The target is competence protein ComFB from Bacillus subtilis: MLVNSKEIVMKELLDRYMDQLHMACTCQVCQNDVLALSLNKVSPSYVTDFKKIAYTKAELVDKQKNTAMLVILAESAAVVSESPSDLCQTKQEEAFIN

The starting binder is an antibody Fv: VH: QVQLQESGPGLVKPSETLSLTCTVSGFSVNDKALHWVRQAPGKGLEWLGVIYRKGNTHYNTPFTSRLTISVDTSKNQFSLKLSSVTAADTAVYYCARSYRTVLDHWGQGTLVTVSS VL: EIVLTQSPDFQSVTPKEKVTITCRASQSVHKNLHWYQQKPDQSPKLLIKHATTLESGIPSRFSGSGSGTDFTLTINSLEAEDAATYYCQQSNSRPWTFGQGTKLEIK

Backbone model:
Amino acid sequence: MLVNSKEIVMKELLDRYMDQLHMACTCQVCQNDVLALSLNKVSPSYVTDFKKIAYTKAELVDKQKNTAMLVILAESAAVVSESPSDLCQTKQEEAFIN
Amino acid sequence: QVQLQESGPGLVKPSETLSLTCTVSGFSVNDKALHWVRQAPGKGLEWLGVIYRKGNTHYNTPFTSRLTISVDTSKNQFSLKLSSVTAADTAVYYCARSYRTVLDHWGQGTLVTVSS
Amino acid sequence: EIVLTQSPDFQSVTPKEKVTITCRASQSVHKNLHWYQQKPDQSPKLLIKHATTLESGIPSRFSGSGSGTDFTLTINSLEAEDAATYYCQQSNSRPWTFGQGTKLEIK
């Protein structure tokens, strides 16, 4: 296997803390956009062994690293909320043009 | 005051097309996402699909080849056509609107029976 | 597709008792989970939106909780008029899906 363990970690953080990110829309499209923006701002951690994902998760016990990833998520959430994708379910429902 | 009302034939023969209309008042069909949901007798609710204000649609997977949802802006109506019906399509059909992805207003429902 | 599993399927309840209905999602829906009440021969009525927000006009004895995969609808002091079938529904992803329903009857 070959996996970027940061994808798993970032998704877990997003799922756990989404309420605190104050996203304007939390549909799957907006979640994926937040994840994409956030993952492009962090160094990847590729692993070839399932057990090594646990080591990457263990690095988040460090409060500075955890907080840094949460700041990146919050920044990405603000960007997505300000300019959601045309595929966003809430944007597709609302009568606005932009 | 927001209202939705389903209308159409209550009896449809197998293999024919089920056709229903939802007449809305208190808002324009161009302003909200519009949905169809059905409920077989004694069973749960099944989401069929949605049409958005720009006219794009999304259908539940089993219905992608048989279902058409469309809008008639001049009559403030939207409609459902379900082709090639069988007895399994016998249900109460509801139209509904959504706001912030919540189905906040529903029609009263209309029973459609598929029978020879 | 996201499957919603409600528990219990059926419950017979004495007035004034507390009732708890659960909904479990097969994958995270965050707070994109809503509760509807359907009385016999009526259309569904929205009770709770986005897991926890009470819809305007709904009695305060109804409450919702949860996030992610595990959700609860609570009726703190059951009234006779609360006899109905209750559905959870997710709007996190299309296709939108409903739970199988929980029927409440009054003893």
């Amino acid at each position: 296997m070959l996996v970027n363990s940061k994808e798993i970690v970032m998704k877990e953080l997003l799922d756990r803390y989404m309420d605190q990110l104050h996203m304007a829309c939390t549909c799957q499209v907006c979640q994926n956009d937040v994840l994409a923006l956030s993952l492009n701002k962090v160094s990847p951690s590729y692993v070839t062994d399932f057990k090594k994902i646990a080591y990457t998760k263990a690095e988040l016990v460090d409060k500075q690293k955890n907080t840094a990833m949460l700041v990146i998520l919050a920044e990405s959430a603000a960007v997505v909320s300000e300019s959601p994708s045309d595929l966003c379910q809430t944007k597709q429902e609302e009568a606005f043009i932009n | 005051q927001v209202q939705l009302q389903e209308s159409g034939p209550g009896l449809v023969k197998p293999s024919e097309t089920l056709s229903l209309t939802c007449t809305v008042s208190g808002f324009s069909v161009n302003d909200k996402a519009l949905h169809w949901v059905r409920q077989a007798p004694g069973k749960g609710l099944e989401w069929l699909g949605v049409i958005y204000r720009k006219g794009n649609t999304h259908y539940n997977t089993p219905f992608t080849s048989r279902l058409t949802i469309s809008v008639d802006t001049s009559k403030n109506q939207f409609s459902l056509k379900l082709s090639s019906v069988t007895a399994a399509d016998t249900a109460v059909y509801y139209c509904a609107r959504s706001y912030r992805t919540v189905l906040d207003h529903w029609g009263q429902g209309t029973l459609v029976t598929v029978s020879s | 597709e996201i499957v919603l599993t409600q528990s219990p399927d059926f419950q017979s309840v004495t007035p004034k008792e507390k009732v708890t209905i659960t909904c479990r999602a097969s994958q995270s829906v965050h707070k994109n989970l809503h509760w509807y009440q359907q009385k016999p021969d009526q259309s569904p009525k929205l009770l709770i939106k986005h897991a926890t927000t009470l819809e305007s006009g709904i009695p305060s004895r109804f409450s919702g909780s949860g996030s992610g995969t595990d959700f609860t609808l609570t009726i703190n002091s059951l009234e006779a008029e609360d006899a109905a079938t209750y559905y959870c529904q997710q709007s996190n992803s299309r296709p939108w899906t409903f739970g199988q329903g929980t029927k409440l009857e009054i003893k």

The light chain faces target Met18, Asp19, Thr26, Gln28, Gln31 and Gln89, while the heavy chain gathers around target Gln92 to Ala95. Numbering is sequential along each chain. All complexes here are computer models, and the binding outcomes are predictions drawn from them, not measurements. Each design modifies the template, meaning the best design so far.

## Design 1

Heavy-chain Ser98 hydrogen-bonds to target Glu93, and light-chain Ser28 grazes target Asp15. Are p.Ser98Val and p.Ser28Leu together a good idea or a bad one?

A bad one: predicted binding drops. Both new side chains rest against the same partners, but valine cannot replace the hydroxyl's bond to the glutamate, which may explain the loss.

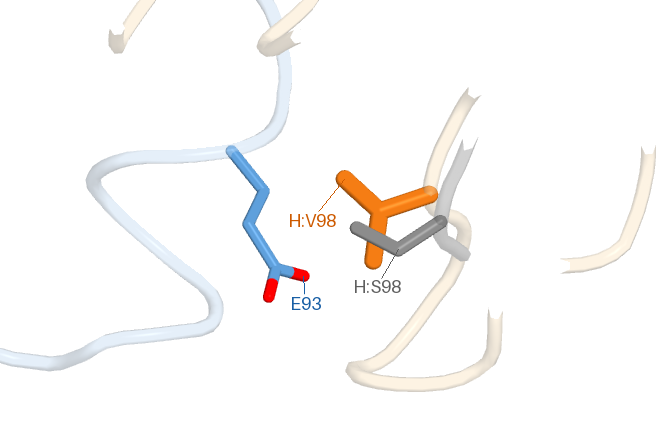
Heavy-chain p.Ser98Val beside target Glu93, with the old side chain gray, the new one orange and the target blue. Here and below, any dashes link polar atoms that lie close in one sampled model; the text follows the consensus of the predictions, so the two can differ.

## Design 2

Heavy-chain Asp31 brushes target Glu93 and Ala95, while light-chain His30 contacts target Met18 and Thr26 and bonds to Asp19. Do p.Asp31Arg and p.His30Asn improve or spoil binding?

Neither, the models suggest. The arginine finds no steady partner and the asparagine loses target Asp19. A new salt bridge from heavy-chain Arg53 to target Glu94 may compensate.

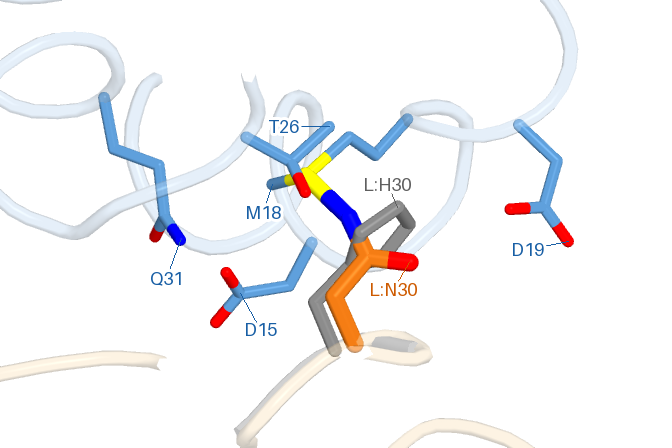
Light-chain p.His30Asn near target Met18, Asp19 and Thr26.

## Design 3

Light-chain Lys31 forms a salt bridge with target Asp19, and light-chain Asn32 hydrogen-bonds to target Thr26. Do p.Lys31Thr and p.Asn32Arg make a stronger or weaker binder?

Weaker, by prediction, with no reliable bound arrangement. Threonine gives up the charge, and arginine may be too long for the asparagine's place.

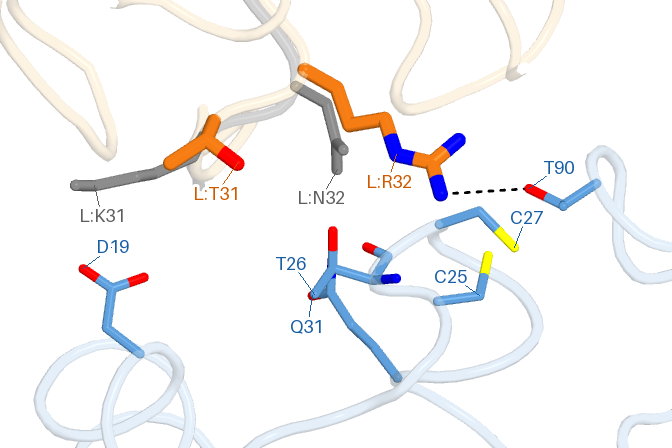
Light-chain p.Lys31Thr and p.Asn32Arg near target Asp19 and Thr26.

## Design 4

Heavy-chain Asn56 only just reaches target Gln92. Is p.Asn56Ser better, worse or equivalent?

Equivalent in the models. Serine's contact is just as marginal, so little seems to be at stake.

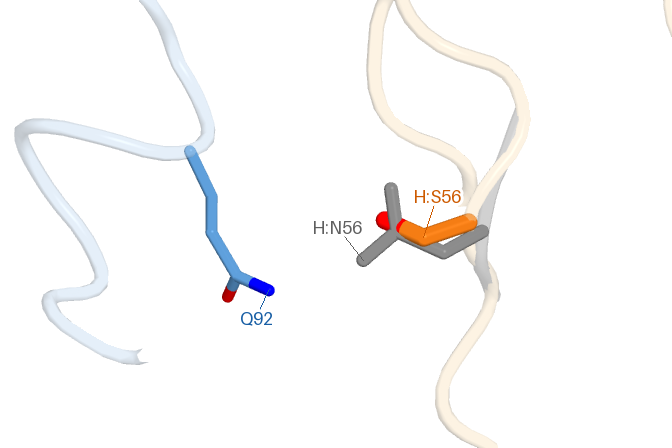
Heavy-chain p.Asn56Ser beside target Gln92.

## Design 5

Heavy-chain Thr101, in CDR-H3, bonds to target Glu93 through its own backbone. Should p.Thr101Met go into affinity maturation?

Yes: it boosts predicted binding and becomes the template. Methionine keeps that bond and adds packing against target Cys25, Cys27 and Gln89. Its flexible, nonpolar side chain probably fills space that threonine cannot reach.

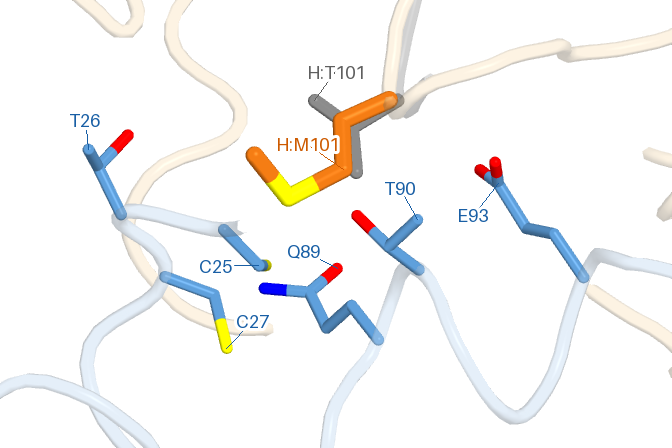
Heavy-chain p.Thr101Met among target Cys25, Cys27, Gln89 and Glu93.

## Design 6

Heavy-chain His58 skims target Gln92. True or false: p.His58Tyr weakens binding?

False: predicted binding hardly shifts, and the template stays. Tyrosine lies against target Gln92 and hydrogen-bonds to it, perhaps merely replacing a bond to water.

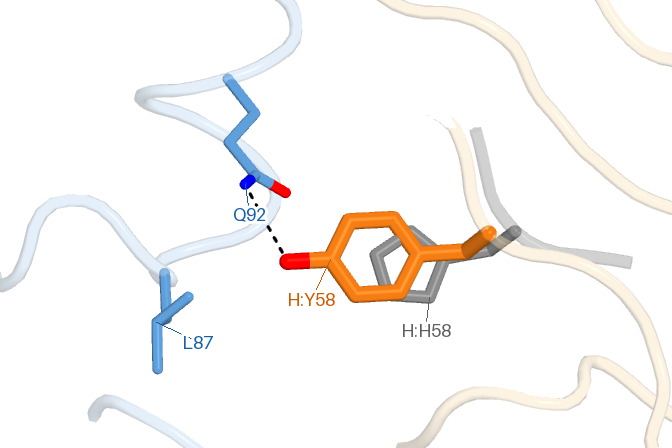
Heavy-chain p.His58Tyr near target Leu87 and Gln92.

## Design 7

Light-chain Lys31 pairs with the charge of target Asp19. Is p.Lys31Arg a good idea or a bad one?

Neither, really: computed binding holds steady. Arginine keeps the salt bridge with some added packing, so either positive residue seems to serve.

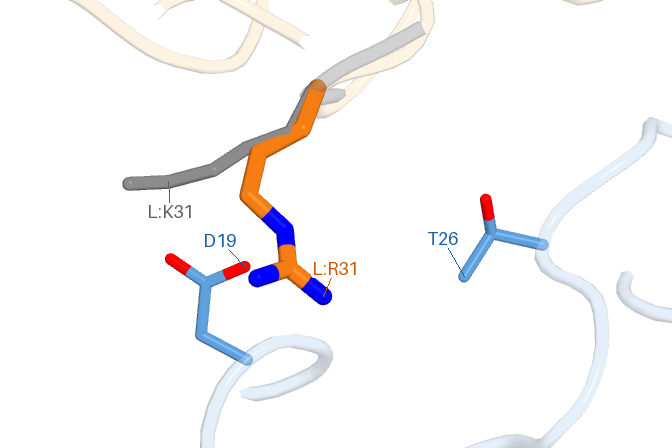
Light-chain p.Lys31Arg near target Asp19 and Thr26.

## Design 8

Heavy-chain Arg53, in CDR-H2, lies against target Glu94 and Ala95. Does p.Arg53Tyr tend to improve or spoil binding?

It is predicted to spoil it. Tyrosine keeps both contacts and adds target Gln92, so the contacts do not explain the drop. A rigid ring may fit poorly here.

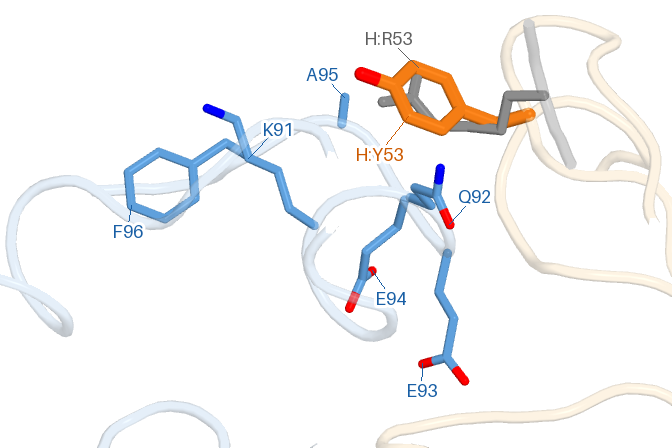
Heavy-chain p.Arg53Tyr beside target Gln92, Glu94 and Ala95.

## Design 9

Heavy-chain Arg53 meets target Glu94 and Ala95, while light-chain His30 now bonds to target Asp15 and Gln31 and touches Met18. Is the variant with p.Arg53Lys and p.His30Ser stronger or weaker?

Probably weaker, in the models. Lysine gains bonds to the target backbone, but serine retains only target Met18. The light-chain losses may outweigh the gain.

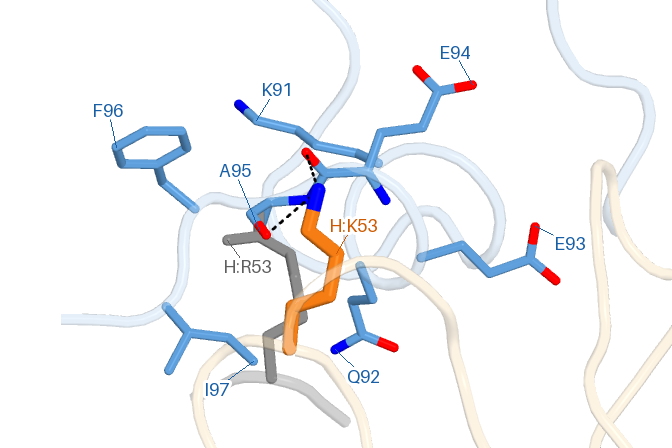
Heavy-chain p.Arg53Lys beside target Glu94, Ala95 and Ile97.

## Design 10

Heavy-chain Met101 nestles against target Cys25, Cys27 and Gln89, while light-chain Pro95 has no lasting target contact. Is p.Met101His with p.Pro95Leu better, worse or equivalent?

Far worse by prediction, and no dependable complex emerges. Histidine may suit the methionine's niche badly, or losing proline may reshape CDR-L3.

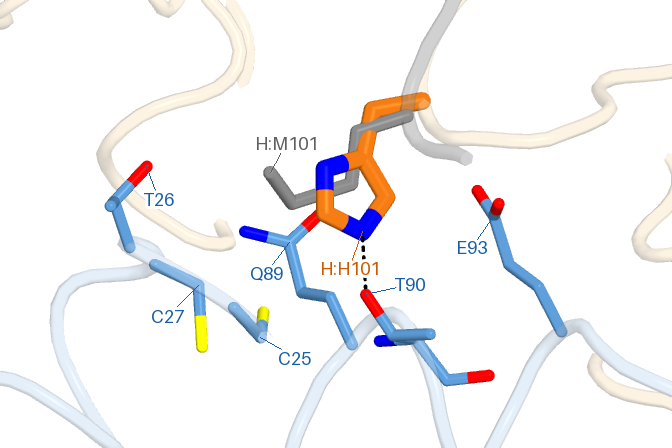
Heavy-chain p.Met101His near target Cys25, Cys27 and Gln89.

## Design 11

Heavy-chain Met101 again starts against target Cys25, Cys27 and Gln89. Should p.Met101Asn go forward?

No: it probably undermines predicted binding. Asparagine hydrogen-bonds to target Thr90 but gives up the packing, suggesting that nonpolar contact is worth more here.

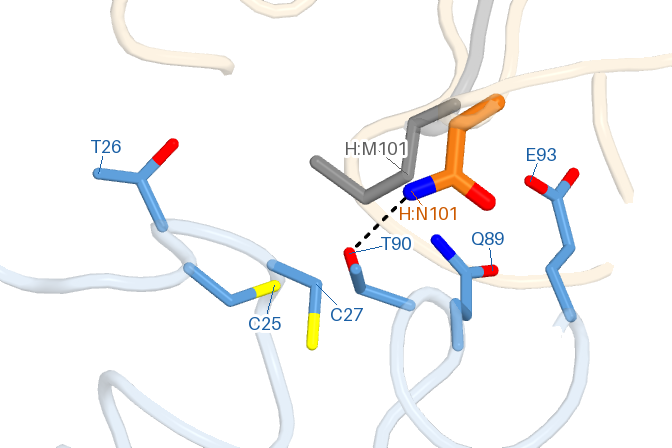
Heavy-chain p.Met101Asn near target Cys25, Cys27 and Thr90.

## Design 12

Heavy-chain Met101 covers target Cys25, Cys27 and Gln89, and light-chain His30 engages target Asp15, Met18 and Gln31. True or false: p.Met101Ile with p.His30Ser weakens binding?

True, as modelled. The shorter, branched isoleucine misses target Cys25, and serine keeps only a bond to target Asp15. Either loss could be responsible.

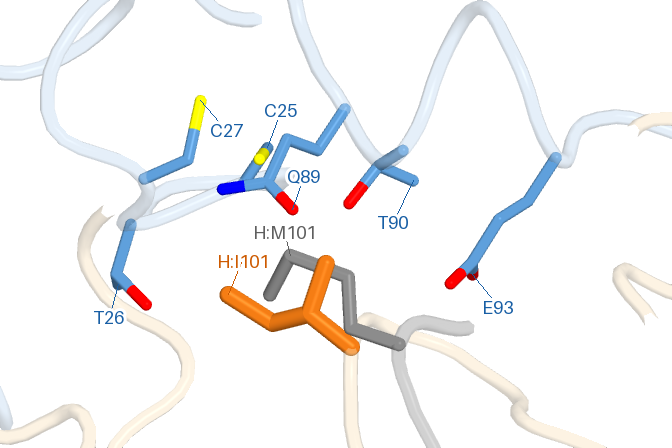
Heavy-chain p.Met101Ile near target Cys25, Cys27 and Gln89.

## Design 13

Light-chain His30 bonds to target Asp15 and Gln31, and light-chain Asn32 to target Thr26. Are p.His30Val and p.Asn32Ser a good idea or a bad one?

Neither: predicted binding is about level. Those bonds vanish, as do the light-chain Lys31 salt bridge and the cysteine contacts of heavy-chain Met101. Valine still touches target Met18, but the contacts leave this tolerance unexplained.

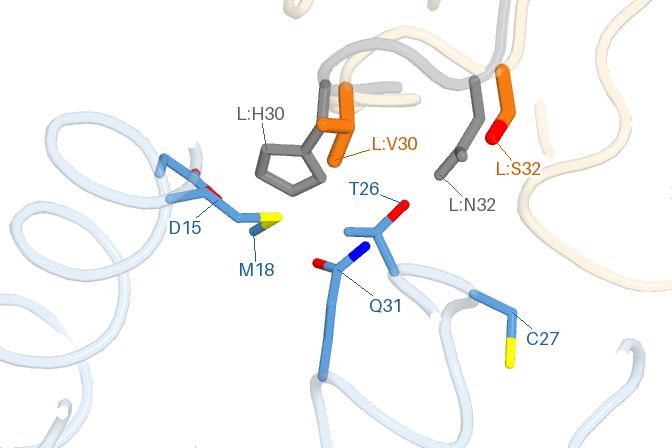
Light-chain p.His30Val and p.Asn32Ser near target Asp15, Met18 and Thr26.

## Design 14

Heavy-chain Arg53 rests on target Glu94 and Ala95, and the backbone of heavy-chain Arg100 bonds to target Glu93. Do p.Arg53Thr and p.Arg100His improve or spoil binding?

They slightly improve predicted binding, and both join the template. Histidine keeps the backbone bond, while threonine hydrogen-bonds to the backbone of target Gln92 and Glu94. A compact hydroxyl side chain may suit this stretch, though neither substitution is tested alone.

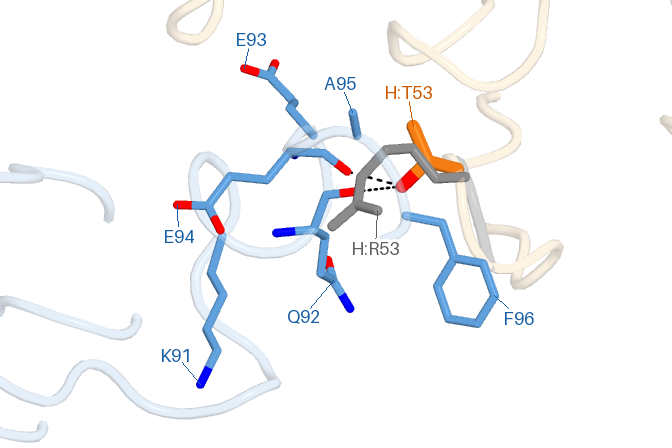
Heavy-chain p.Arg53Thr beside target Gln92, Glu94 and Ala95.

## Design 15

Heavy-chain His100 and Met101 both make backbone bonds to target Glu93, and the methionine touches target Cys25, Cys27, Gln89 and Thr90. Do the reversions p.His100Arg and p.Met101Thr give a stronger or weaker binder?

Weaker, the models say. The backbone bonds survive but the packing disappears, consistent with the methionine's benefit in design 5.

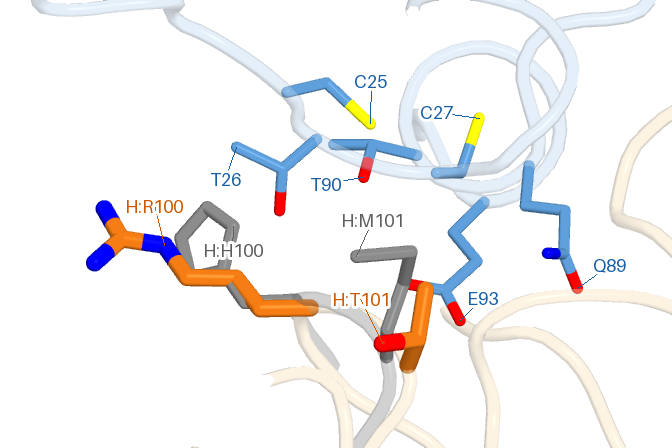
Heavy-chain p.His100Arg and p.Met101Thr near target Cys25, Cys27 and Glu93.

## Design 16

Heavy-chain Tyr52 leans on target Gln92 and Glu93, while light-chain Arg94 touches target Gln89 and bonds to Gln92. Is p.Tyr52His with p.Arg94Asn better, worse or equivalent?

Far worse in prediction, with no trustworthy placement of the binder. Shortening both side chains may strip support from around target Gln92.

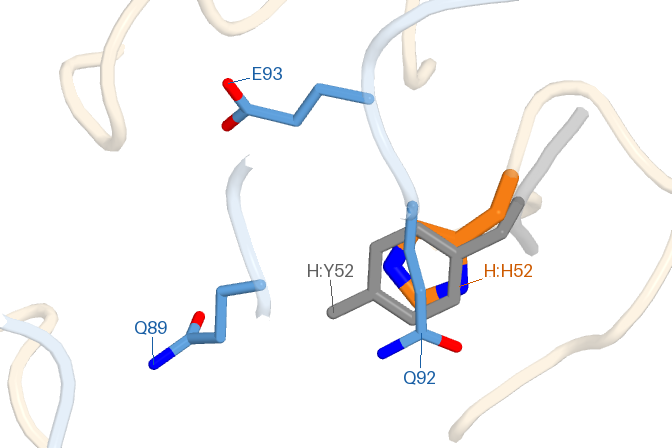
Heavy-chain p.Tyr52His near target Gln89, Gln92 and Glu93.

## Design 17

Light-chain Ser28 scarcely meets target Asp15, and light-chain Arg94 contacts target Gln89 and Gln92. Should p.Ser28Lys and p.Arg94Leu go into affinity maturation?

Yes: they raise predicted binding and enter the template. Lysine settles against target Asp15, where opposite charges may help. Leucine only grazes target Gln89, while heavy-chain Asn56 picks up a bond to target Gln92. The credit cannot be divided between the substitutions.

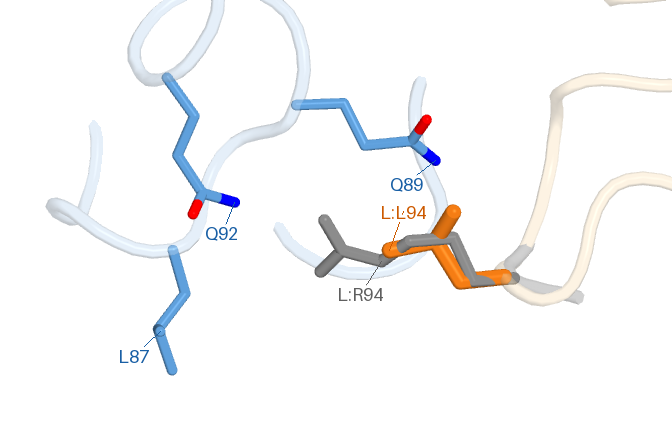
Light-chain p.Arg94Leu near target Leu87, Gln89 and Gln92.

## Design 18

Light-chain Lys28 sits against target Asp15, and light-chain Asn32 bonds to target Thr26. True or false: p.Lys28Tyr with p.Asn32His weakens binding?

True: predicted binding is far weaker. Both new rings keep their partners, and tyrosine adds a bond to the target backbone, so these contacts do not explain the fall. Lost charge or added bulk may matter, as light-chain His30 loses its bond to target Gln31 and heavy-chain Met101 leaves target Cys25.

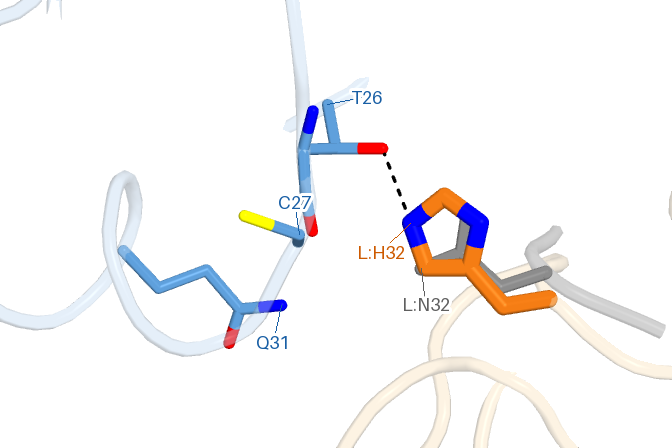
Light-chain p.Asn32His near target Thr26, Cys27 and Gln31.

## The overall best

Design 17 is the best, and is predicted to bind far better than the start. It carries heavy-chain p.Arg53Thr, p.Arg100His and p.Thr101Met with light-chain p.Ser28Lys and p.Arg94Leu.

Its sequence is: VH: QVQLQESGPGLVKPSETLSLTCTVSGFSVNDKALHWVRQAPGKGLEWLGVIYTKGNTHYNTPFTSRLTISVDTSKNQFSLKLSSVTAADTAVYYCARSYHMVLDHWGQGTLVTVSS VL: EIVLTQSPDFQSVTPKEKVTITCRASQKVHKNLHWYQQKPDQSPKLLIKHATTLESGIPSRFSGSGSGTDFTLTINSLEAEDAATYYCQQSNSLPWTFGQGTKLEIK

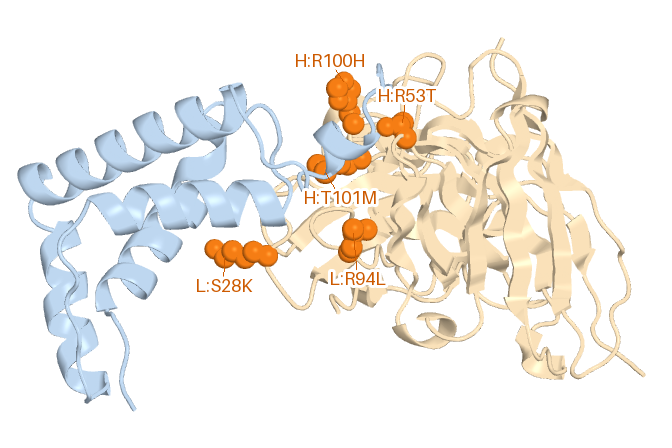
The final complex, with the target pale blue, the binder pale orange and side chains that differ from the start as orange spheres.

## What ComFB wants from a binder

The predictions most clearly favor a long, flexible, nonpolar side chain at heavy-chain 101, reaching target Cys25, Cys27 and Gln89. Around target Gln92 to Glu94, they favor keeping heavy-chain Tyr52 for packing, and Ser98 and the CDR-H3 backbone for hydrogen bonds. Small, polar heavy-chain Thr53 paired with His100 adds a little.

On the light chain, they favor Lys28 near target Asp15 together with Leu94, a positive residue at 31 and a small polar one at 32, although most of this evidence comes from paired substitutions. Light-chain Ser91, Asn92 and Trp96, never varied, supply hydrogen bonds to target Gln28, Gln31 and Gln89.

The predictions argue against short or polar residues at heavy-chain 101, tyrosine at heavy-chain 53 and, less certainly, serine at light-chain 30 or bulk at light-chain 32. An extra hydrogen bond alone is no assurance of better predicted binding.